Nanobody substitutions against a lipoyl-binding domain

How does a binder hold on to a surface where small hydrophobic side chains lie among acidic groups and exposed backbone? Covering the hydrophobic parts is generally favorable, but each polar group taken out of water needs a new partner. That is the problem posed by our target, a lipoyl-binding domain-containing protein from Actinomycetota.

The target sequence, possibly one domain of the protein, is: MAEAIIMPELGQTVSGGTITTWLVPVGGTIELGDPLLVVETDKTELEVESVAEGTVLRHCFPEGTEVESGTVIAYIGEDGEEVPTS

Our starting binder is this nanobody: EVQLLESGGGLVQPGGSLRLSCAASGFNVIDYYMSWVRQAPGKGPEWVSGIYNRRGPRYYAASVKGRFTISRDNSKNTLYLQMNSLRAEDTAVYYCARGVLGEDWWLFDPRGQGTLVTVSS

Folding the sequences together gives this model.
């Protein structure tokens, strides 16, 4: 079953951030705890670490998209695994 | 002027090994996300591997994980791809590139002219 990755809480006064860089393309593998993407807030750039390991199955938003904390942003699972429709 | 120059390609048999090099000038490779991308004849580009920032987290496509190793030598400003257990499907022109290639491969800049790897019996 593919694991949904959410935009984390980025700070007390920050409700989300802009995805600046996907560090692992769809089809790439990621280890638990490795940076998956970079997010920019009005205060800083933050690396968002993966909470799952496996193959990146989907990026839910392209680079440059502002995304609210709590929103599903990626799916990680086994290569070829079916991804839920959002 | 920013330049990337790939080398180390050639003809090898299945199961063989090659090490590709990418000599960079005009910037320091340690300061950027650096990638290897390959393009097989008649196909679109495929991201193979990346190495991110000074700490050096390394990333691989599922198709090459366990067989390929990305690395760099900061004193020589050079990126490497060690390719082991080569298969026919690894046949492609290999490019190094600055940045990560998402769904839009043609945006990567700069890239070199590539080095051809042919895996054939």
């Amino acid at each position: 079953m593919a694991e949904a990755i959410i935009m984390p809480e980025l700070g007390q006064t920050v409700s989300g951030g802009t995805i600046t860089t996907w560090l692992v393309p769809v089809g790439g593998t990621i280890e638990l705890g490795d940076p998956l993407l970079v997010v920019e807030t009005d205060k800083t750039e933050l690396e968002v670490e993966s909470v799952a390991e496996g193959t990146v199955l989907r990026h839910c938003f392209p680079e440059g998209t502002e995304v609210e904390s709590g929103t599903v942003i990626a799916y990680i699972g086994e290569d070829g695994e079916e991804v839920p429709t959002s | 002027e920013v330049q990337l120059l790939e080398s180390g390609g050639g003809l090898v048999q299945p199961g063989g090994s090659l090490r590709l090099s990418c000599a960079a000038s005009g910037f320091n490779v340690i300061d950027y996300y650096m990638s290897w991308v390959r393009q097989a004849p008649g196909k679109g580009p495929e991201w193979v591997s990346g190495i991110y920032n000074r700490r050096g987290p390394r990333y691989y496509a599922a198709s090459v994980k366990g067989r390929f190793t990305i690395s760099r030598d900061n004193s020589k400003n050079t990126l490497y791809l060690q390719m082991n257990s080569l298969r026919a499907e690894d046949t492609a022109v290999y490019y190094c590139a600055r940045g990560v290639l998402g769904e839009d491969w043609w945006l990567f800049d700069p890239r070199g002219q590539g080095t051809l790897v042919t895996v054939s019996s």

Numbering runs sequentially along each chain, with no antibody scheme. The structures are all computed, so every effect on binding is a prediction rather than a measurement.

At the start, the binder's CDR2 loop reaches from target V24 and I30 across P35 to E47. CDR1 and CDR3 meet at target L23, and the framework hydrogen-bonds to target G27 and T29. Each variant makes substitutions in the best design so far and is compared with it.

In the Y59W, L101D variant, predicted recognition of the target is far poorer than in the starting design. Binder Y59 normally rests against target V24 and I30 and hydrogen-bonds to the P35 backbone, while binder L101 only grazes target P25. The variant has no reliable placement. Tryptophan may fit the tyrosine's site badly, though the added charge could also matter.

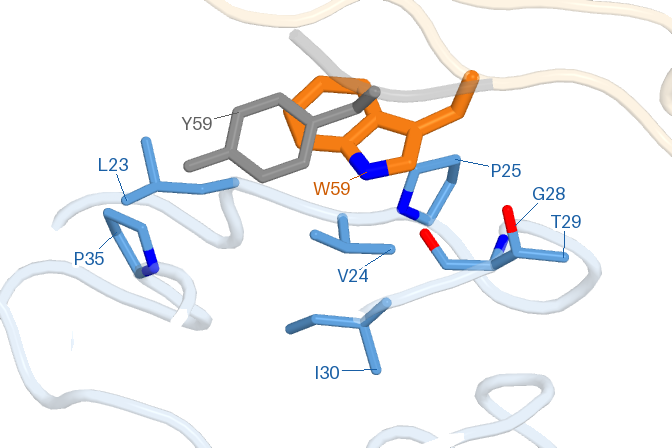
Y59W beside target V24, I30 and P35, with the old side chain in gray, the new one in orange and target residues in blue. In every panel, a dashed line is a polar contact in that particular model; only those that persist from model to model count as bonds in the text.

Should Y33V and R55H be made, recognition is predicted to deteriorate sharply. Binder Y33 covers target L23 and hydrogen-bonds to its backbone, and binder R55 forms a salt bridge with target E47. No convincing complex emerges, plausibly because valine lacks the hydroxyl and histidine is shorter than arginine and mostly neutral.

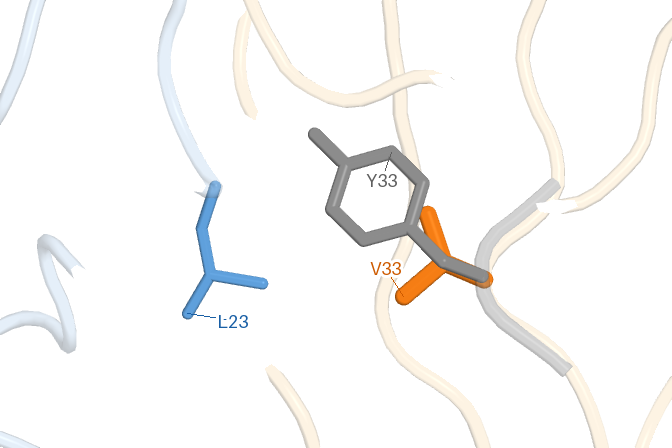
Y33V beside target L23, with the variant laid onto the earlier design's pose.

If you make Y52L, Y59F and L101I, predicted binding goes far down. Binder Y52 lies against target L23, P35 and E47, hydrogen-bonding to that glutamate. The new contacts are uncertain, but neither leucine at 52 nor phenylalanine at 59 has a hydroxyl, which suggests that hydrophobic contact alone is not enough.

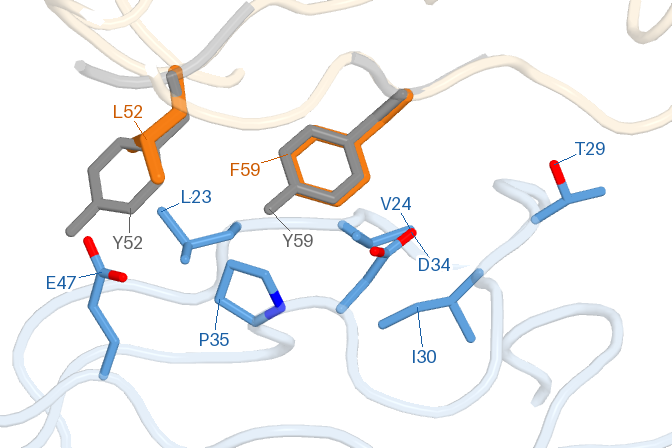
Y59F and Y52L among target L23, V24, I30, P35 and E47.

In the N53D, Y59M variant, modeled recognition is much poorer than in the best design so far. Binder N53 hydrogen-bonds to target E47, which an aspartate might repel, and methionine gives up both the ring and the hydroxyl of binder Y59. The variant cannot be placed reliably, and either change could be responsible.

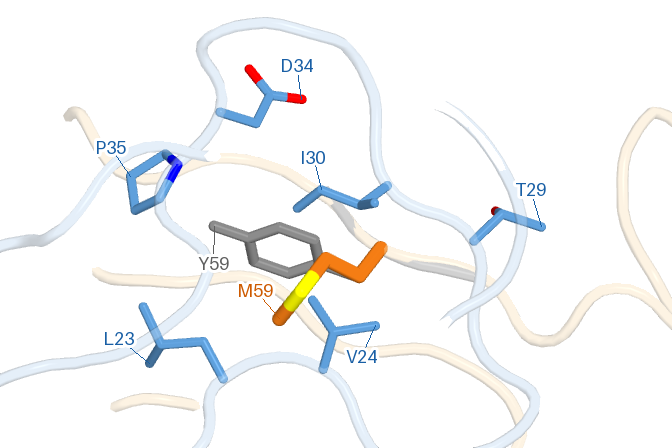
Y59M near target V24, I30 and P35, overlaid on the earlier design's pose.

Should V100L and E103D be made, recognition is expected to continue essentially unaltered. Binder V100 touches target L23 and P25, whereas leucine touches T21 and L23. Binder E103 only brushes target V26 and H59, whereas aspartate hydrogen-bonds to H59 and the E63 backbone. These new bonds bring no evident net gain, so we keep the starting design.

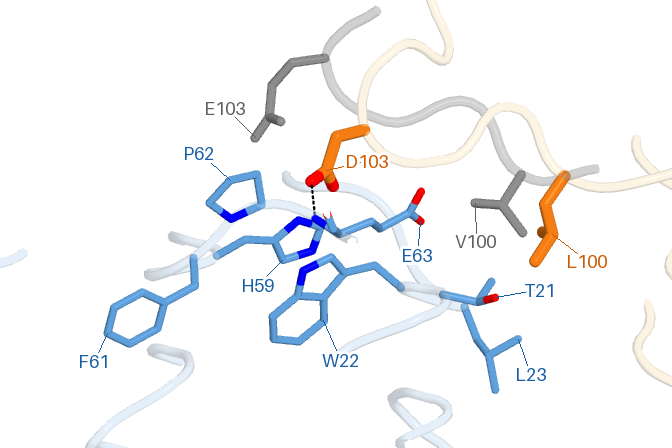
V100L and E103D with target T21, L23, H59 and E63.

If you make N53D and V100L, predicted binding drops steeply. There is no dependable pose to inspect. Since V100L is tolerated alongside E103D, suspicion falls on N53D, which turns a hydrogen-bonding partner of target E47 into a like charge.

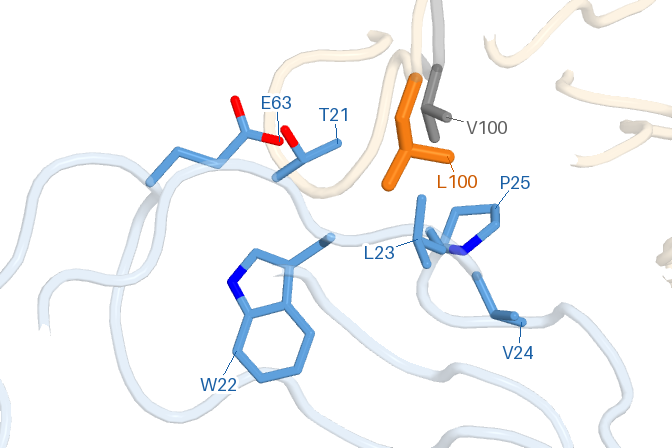
V100L near target T21, L23 and P25.

In the Y52W, P57I, V100W variant, computed recognition is far weaker. Binder Y52 and P57 both ordinarily touch target P35, and binder V100 sits over target L23 and P25. All the replacements are bulkier, so crowding is possible, but without a trustworthy complex we cannot locate the trouble.

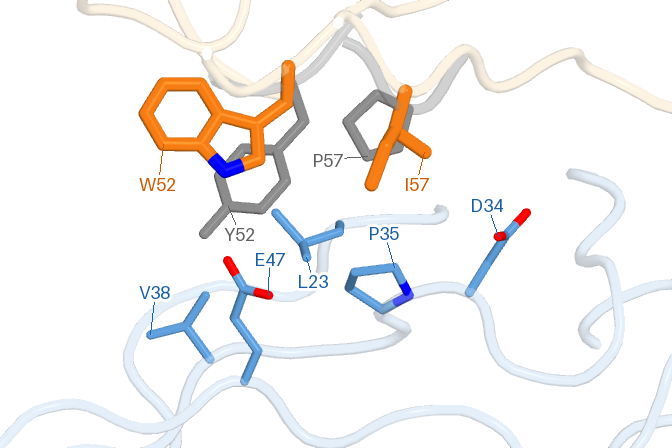
Y52W and P57I near target L23, P35 and E47, superimposed on the earlier design's pose.

Should N53R, P57Y and V100Y be made, recognition is predicted to improve. Binder Y57 keeps the proline's contact with target P35 and extends to D34, while binder Y100 adds target W22 to L23 and P25. Binder R53 gives up the hydrogen bond to target E47 and merely skims E45. Packing is also lost between binder Y52 and target P35, and between binder K65 and target T29. The broader aromatic coverage may outweigh those losses, although no substitution is isolated. All three carry forward into the new best design so far.

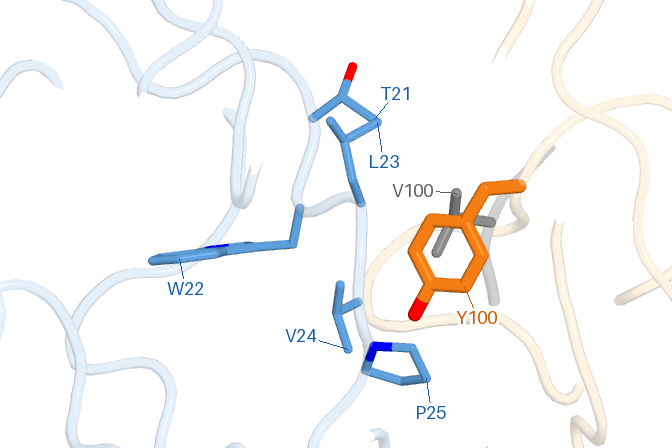
V100Y with target W22, L23 and P25.

If you make Y57L and E103R in this binder, expected binding falls a long way. The ring lying across target D34 and P35 is removed, while binder E103 has only a glancing contact with target P62 to lose. The lost ring is a tempting explanation, but the pose is unresolved and the arginine may contribute.

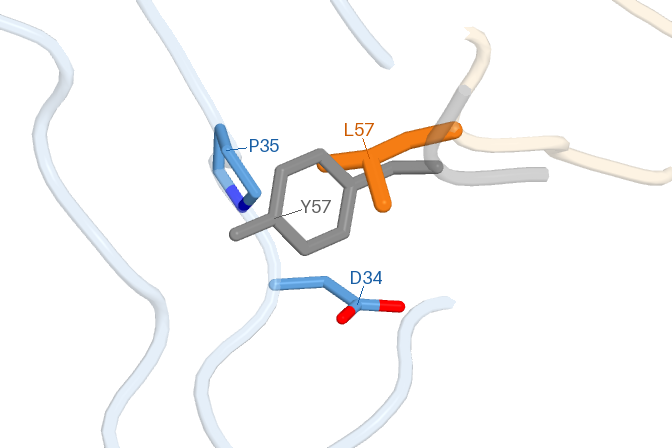
Y57L beside target D34 and P35.

In the R58N, Y59H variant, predicted recognition is much poorer than in the best design so far. Binder R58 has no lasting target contact, whereas Y59 spans target V24, I30 and the P35 backbone. No clear binding mode appears. Histidine may be too short to stand in for tyrosine, or the arginine may matter indirectly.

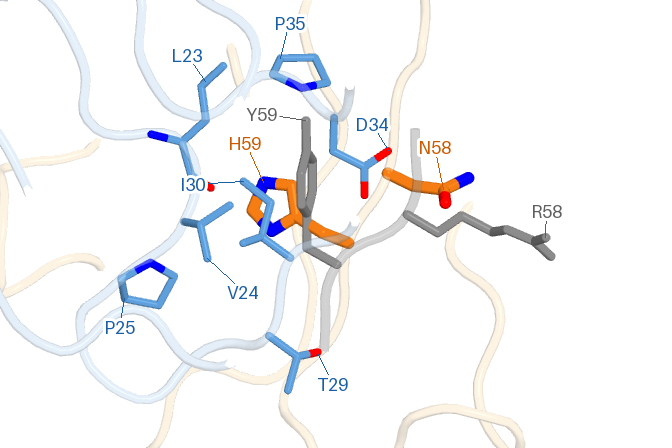
Y59H and R58N near target V24, I30 and P35.

Should Y52I and Y57F be made, modeled recognition will deteriorate greatly. Isoleucine cannot reproduce the hydrogen bond from binder Y52 to target E47, and may cover target L23 less well. Phenylalanine retains a ring for target D34 and P35, making position 52 the likelier cause, though there is no reliable structure to check.

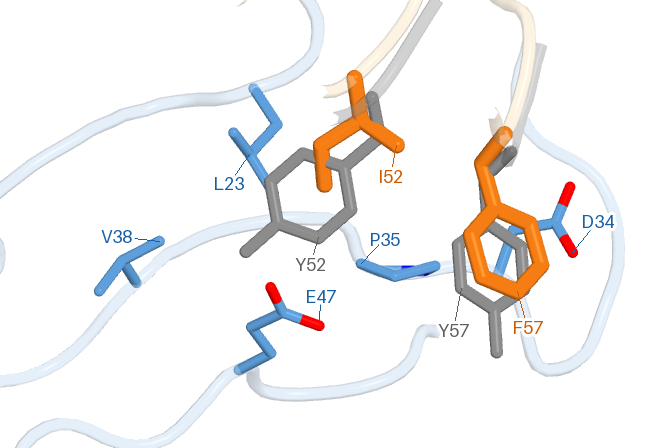
Y52I and Y57F with target L23, D34, P35 and E47.

If you make R55L and E103K, predicted binding goes down sharply. Leucine cannot maintain the salt bridge to target E47, and lysine reverses a charge near target P62. The variant's placement is uncertain, but the result is consistent with E47 needing a positive partner.

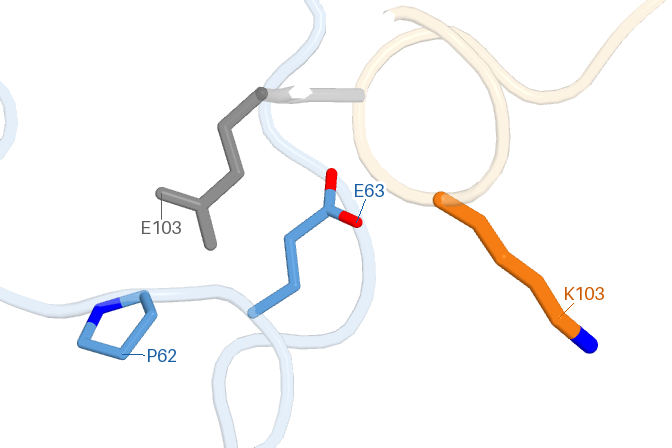
E103K near target P62 and E63, overlaid on the earlier design's pose.

In the Y57K, Y100L variant, computed recognition is poorer than in the best design so far. Binder K57 touches target D34 and forms a salt bridge with it, but abandons P35. Binder L100 holds no steady contact where tyrosine covers target W22, L23 and P25. Binder W47 and K65 gain packing against target G28 and T29 respectively, yet the gains apparently fail to repay the lost hydrophobic coverage.

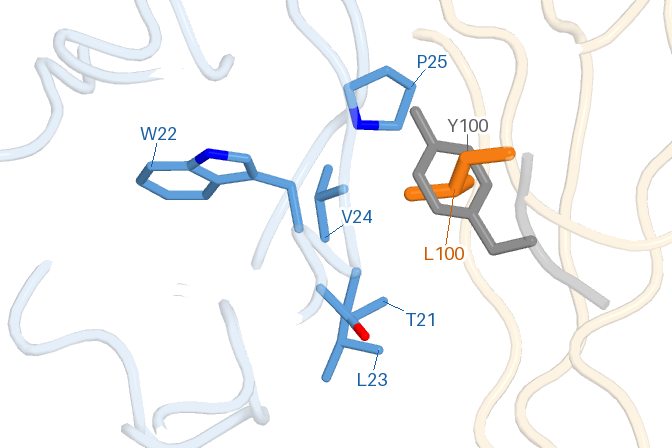
Y100L near target W22, L23 and P25.

Should Y59L and Y100N be made, recognition is expected to deteriorate severely. Leucine cannot supply the hydrogen bond from binder Y59 to the target P35 backbone, and asparagine offers a polar amide to the hydrophobic target patch of W22, L23 and P25. Either might explain why no credible complex results.

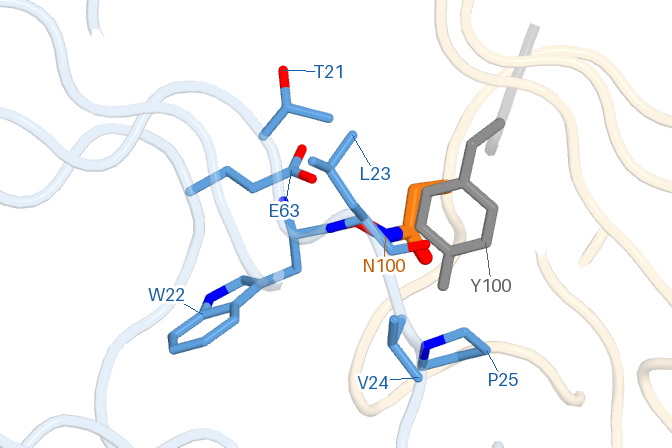
Y100N beside target W22, L23 and P25.

If you make Y33V and Y57F, predicted binding goes far down. Valine cannot make the hydrogen bond from binder Y33 to the target L23 backbone, while the ring over target D34 and P35 loses only its hydroxyl. The pose is undetermined, and although Y33V looks more disruptive, we never see Y57F alone.

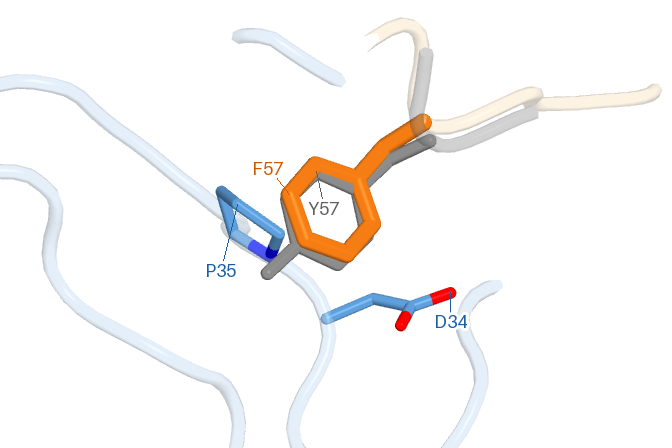
Y57F with target D34 and P35.

In the R53N, D104Y variant, predicted recognition is improved over the best design so far. Binder R53's faint contact with target E45 goes, and the restored asparagine has no persistent partner in this model. Neither aspartate nor tyrosine at 104 steadily touches the target. Binder Y52 regains target P35, but the substituted residues' own contacts do not explain the result. Both substitutions carry forward.

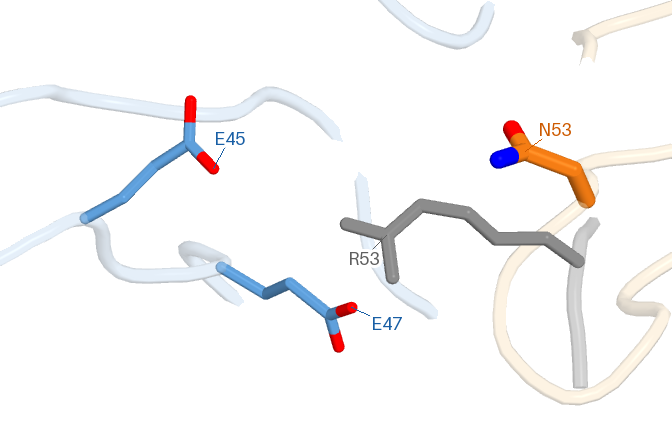
R53N near target E45 and E47.

Should Y100V and L107N be made, recognition is predicted to improve. In the design we have just adopted, binder Y100 only grazes target W22 and E63, whereas valine settles onto L23 and P25. Binder position 107 has no stable target contact before or after. Recovered packing may help, but so may an indirect effect of L107N, and we keep both.

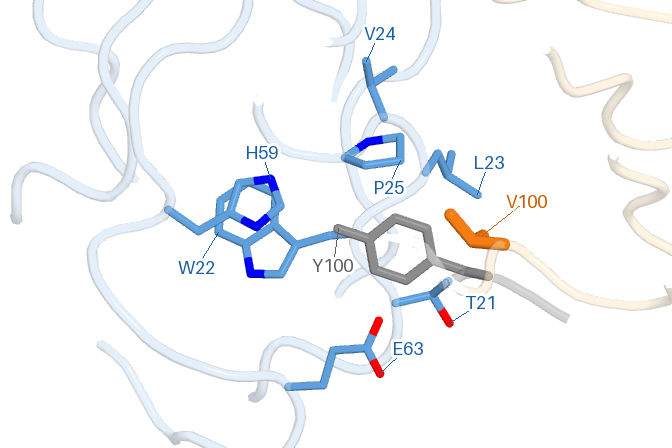
Y100V with target W22, L23, P25 and E63.

That gives us the best design overall: EVQLLESGGGLVQPGGSLRLSCAASGFNVIDYYMSWVRQAPGKGPEWVSGIYNRRGYRYYAASVKGRFTISRDNSKNTLYLQMNSLRAEDTAVYYCARGVLGEYWWNFDPRGQGTLVTVSS

It differs from the start by P57Y, D104Y and L107N, with N53 and V100 back in place. Its predicted binding is far better than the start's, and its interface is modeled with confidence. Here binder N53 again hydrogen-bonds to target E47, and binder E103 hydrogen-bonds to target H59.

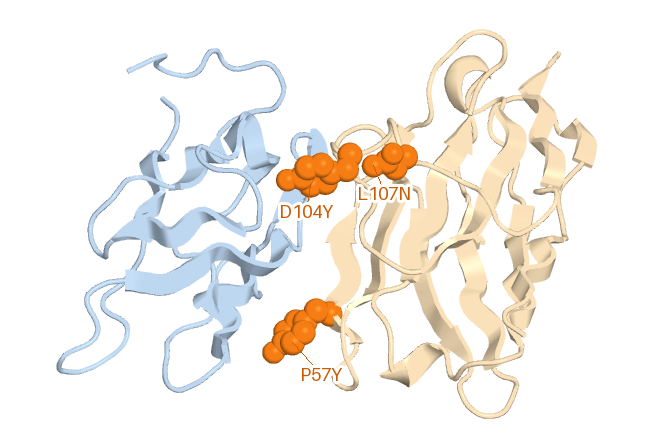
The whole final complex, with the target in pale blue, the binder in pale orange and side chains that differ from the start as orange spheres.

So what does this target want? The predictions favor tyrosines that cover hydrophobic surface while satisfying a polar group: binder Y33 at target L23, binder Y52 at target L23, P35 and E47, and binder Y59 at target V24, I30 and the P35 backbone. They also favor tyrosine at binder 57 over target D34 and P35, and arginine at binder 55 opposite target E47. Binder position 100 appears to need a side chain that stays seated on target L23 and P25, as valine does in the best design.

The framework carries part of the modeled interface too. Binder W47 lies against target P25 and G28, binder Y60 and A62 pair backbones with target T29 and G27, and binder K65 forms a salt bridge with target E31.

Because the substitutions come in groups, advice on any one position is an inference. With that caution, the predictions argue against aspartate at binder 53, against removing the positive charge at 55, and against replacing the tyrosines at 33, 52, 57 and 59, even where the alternative is another aromatic ring.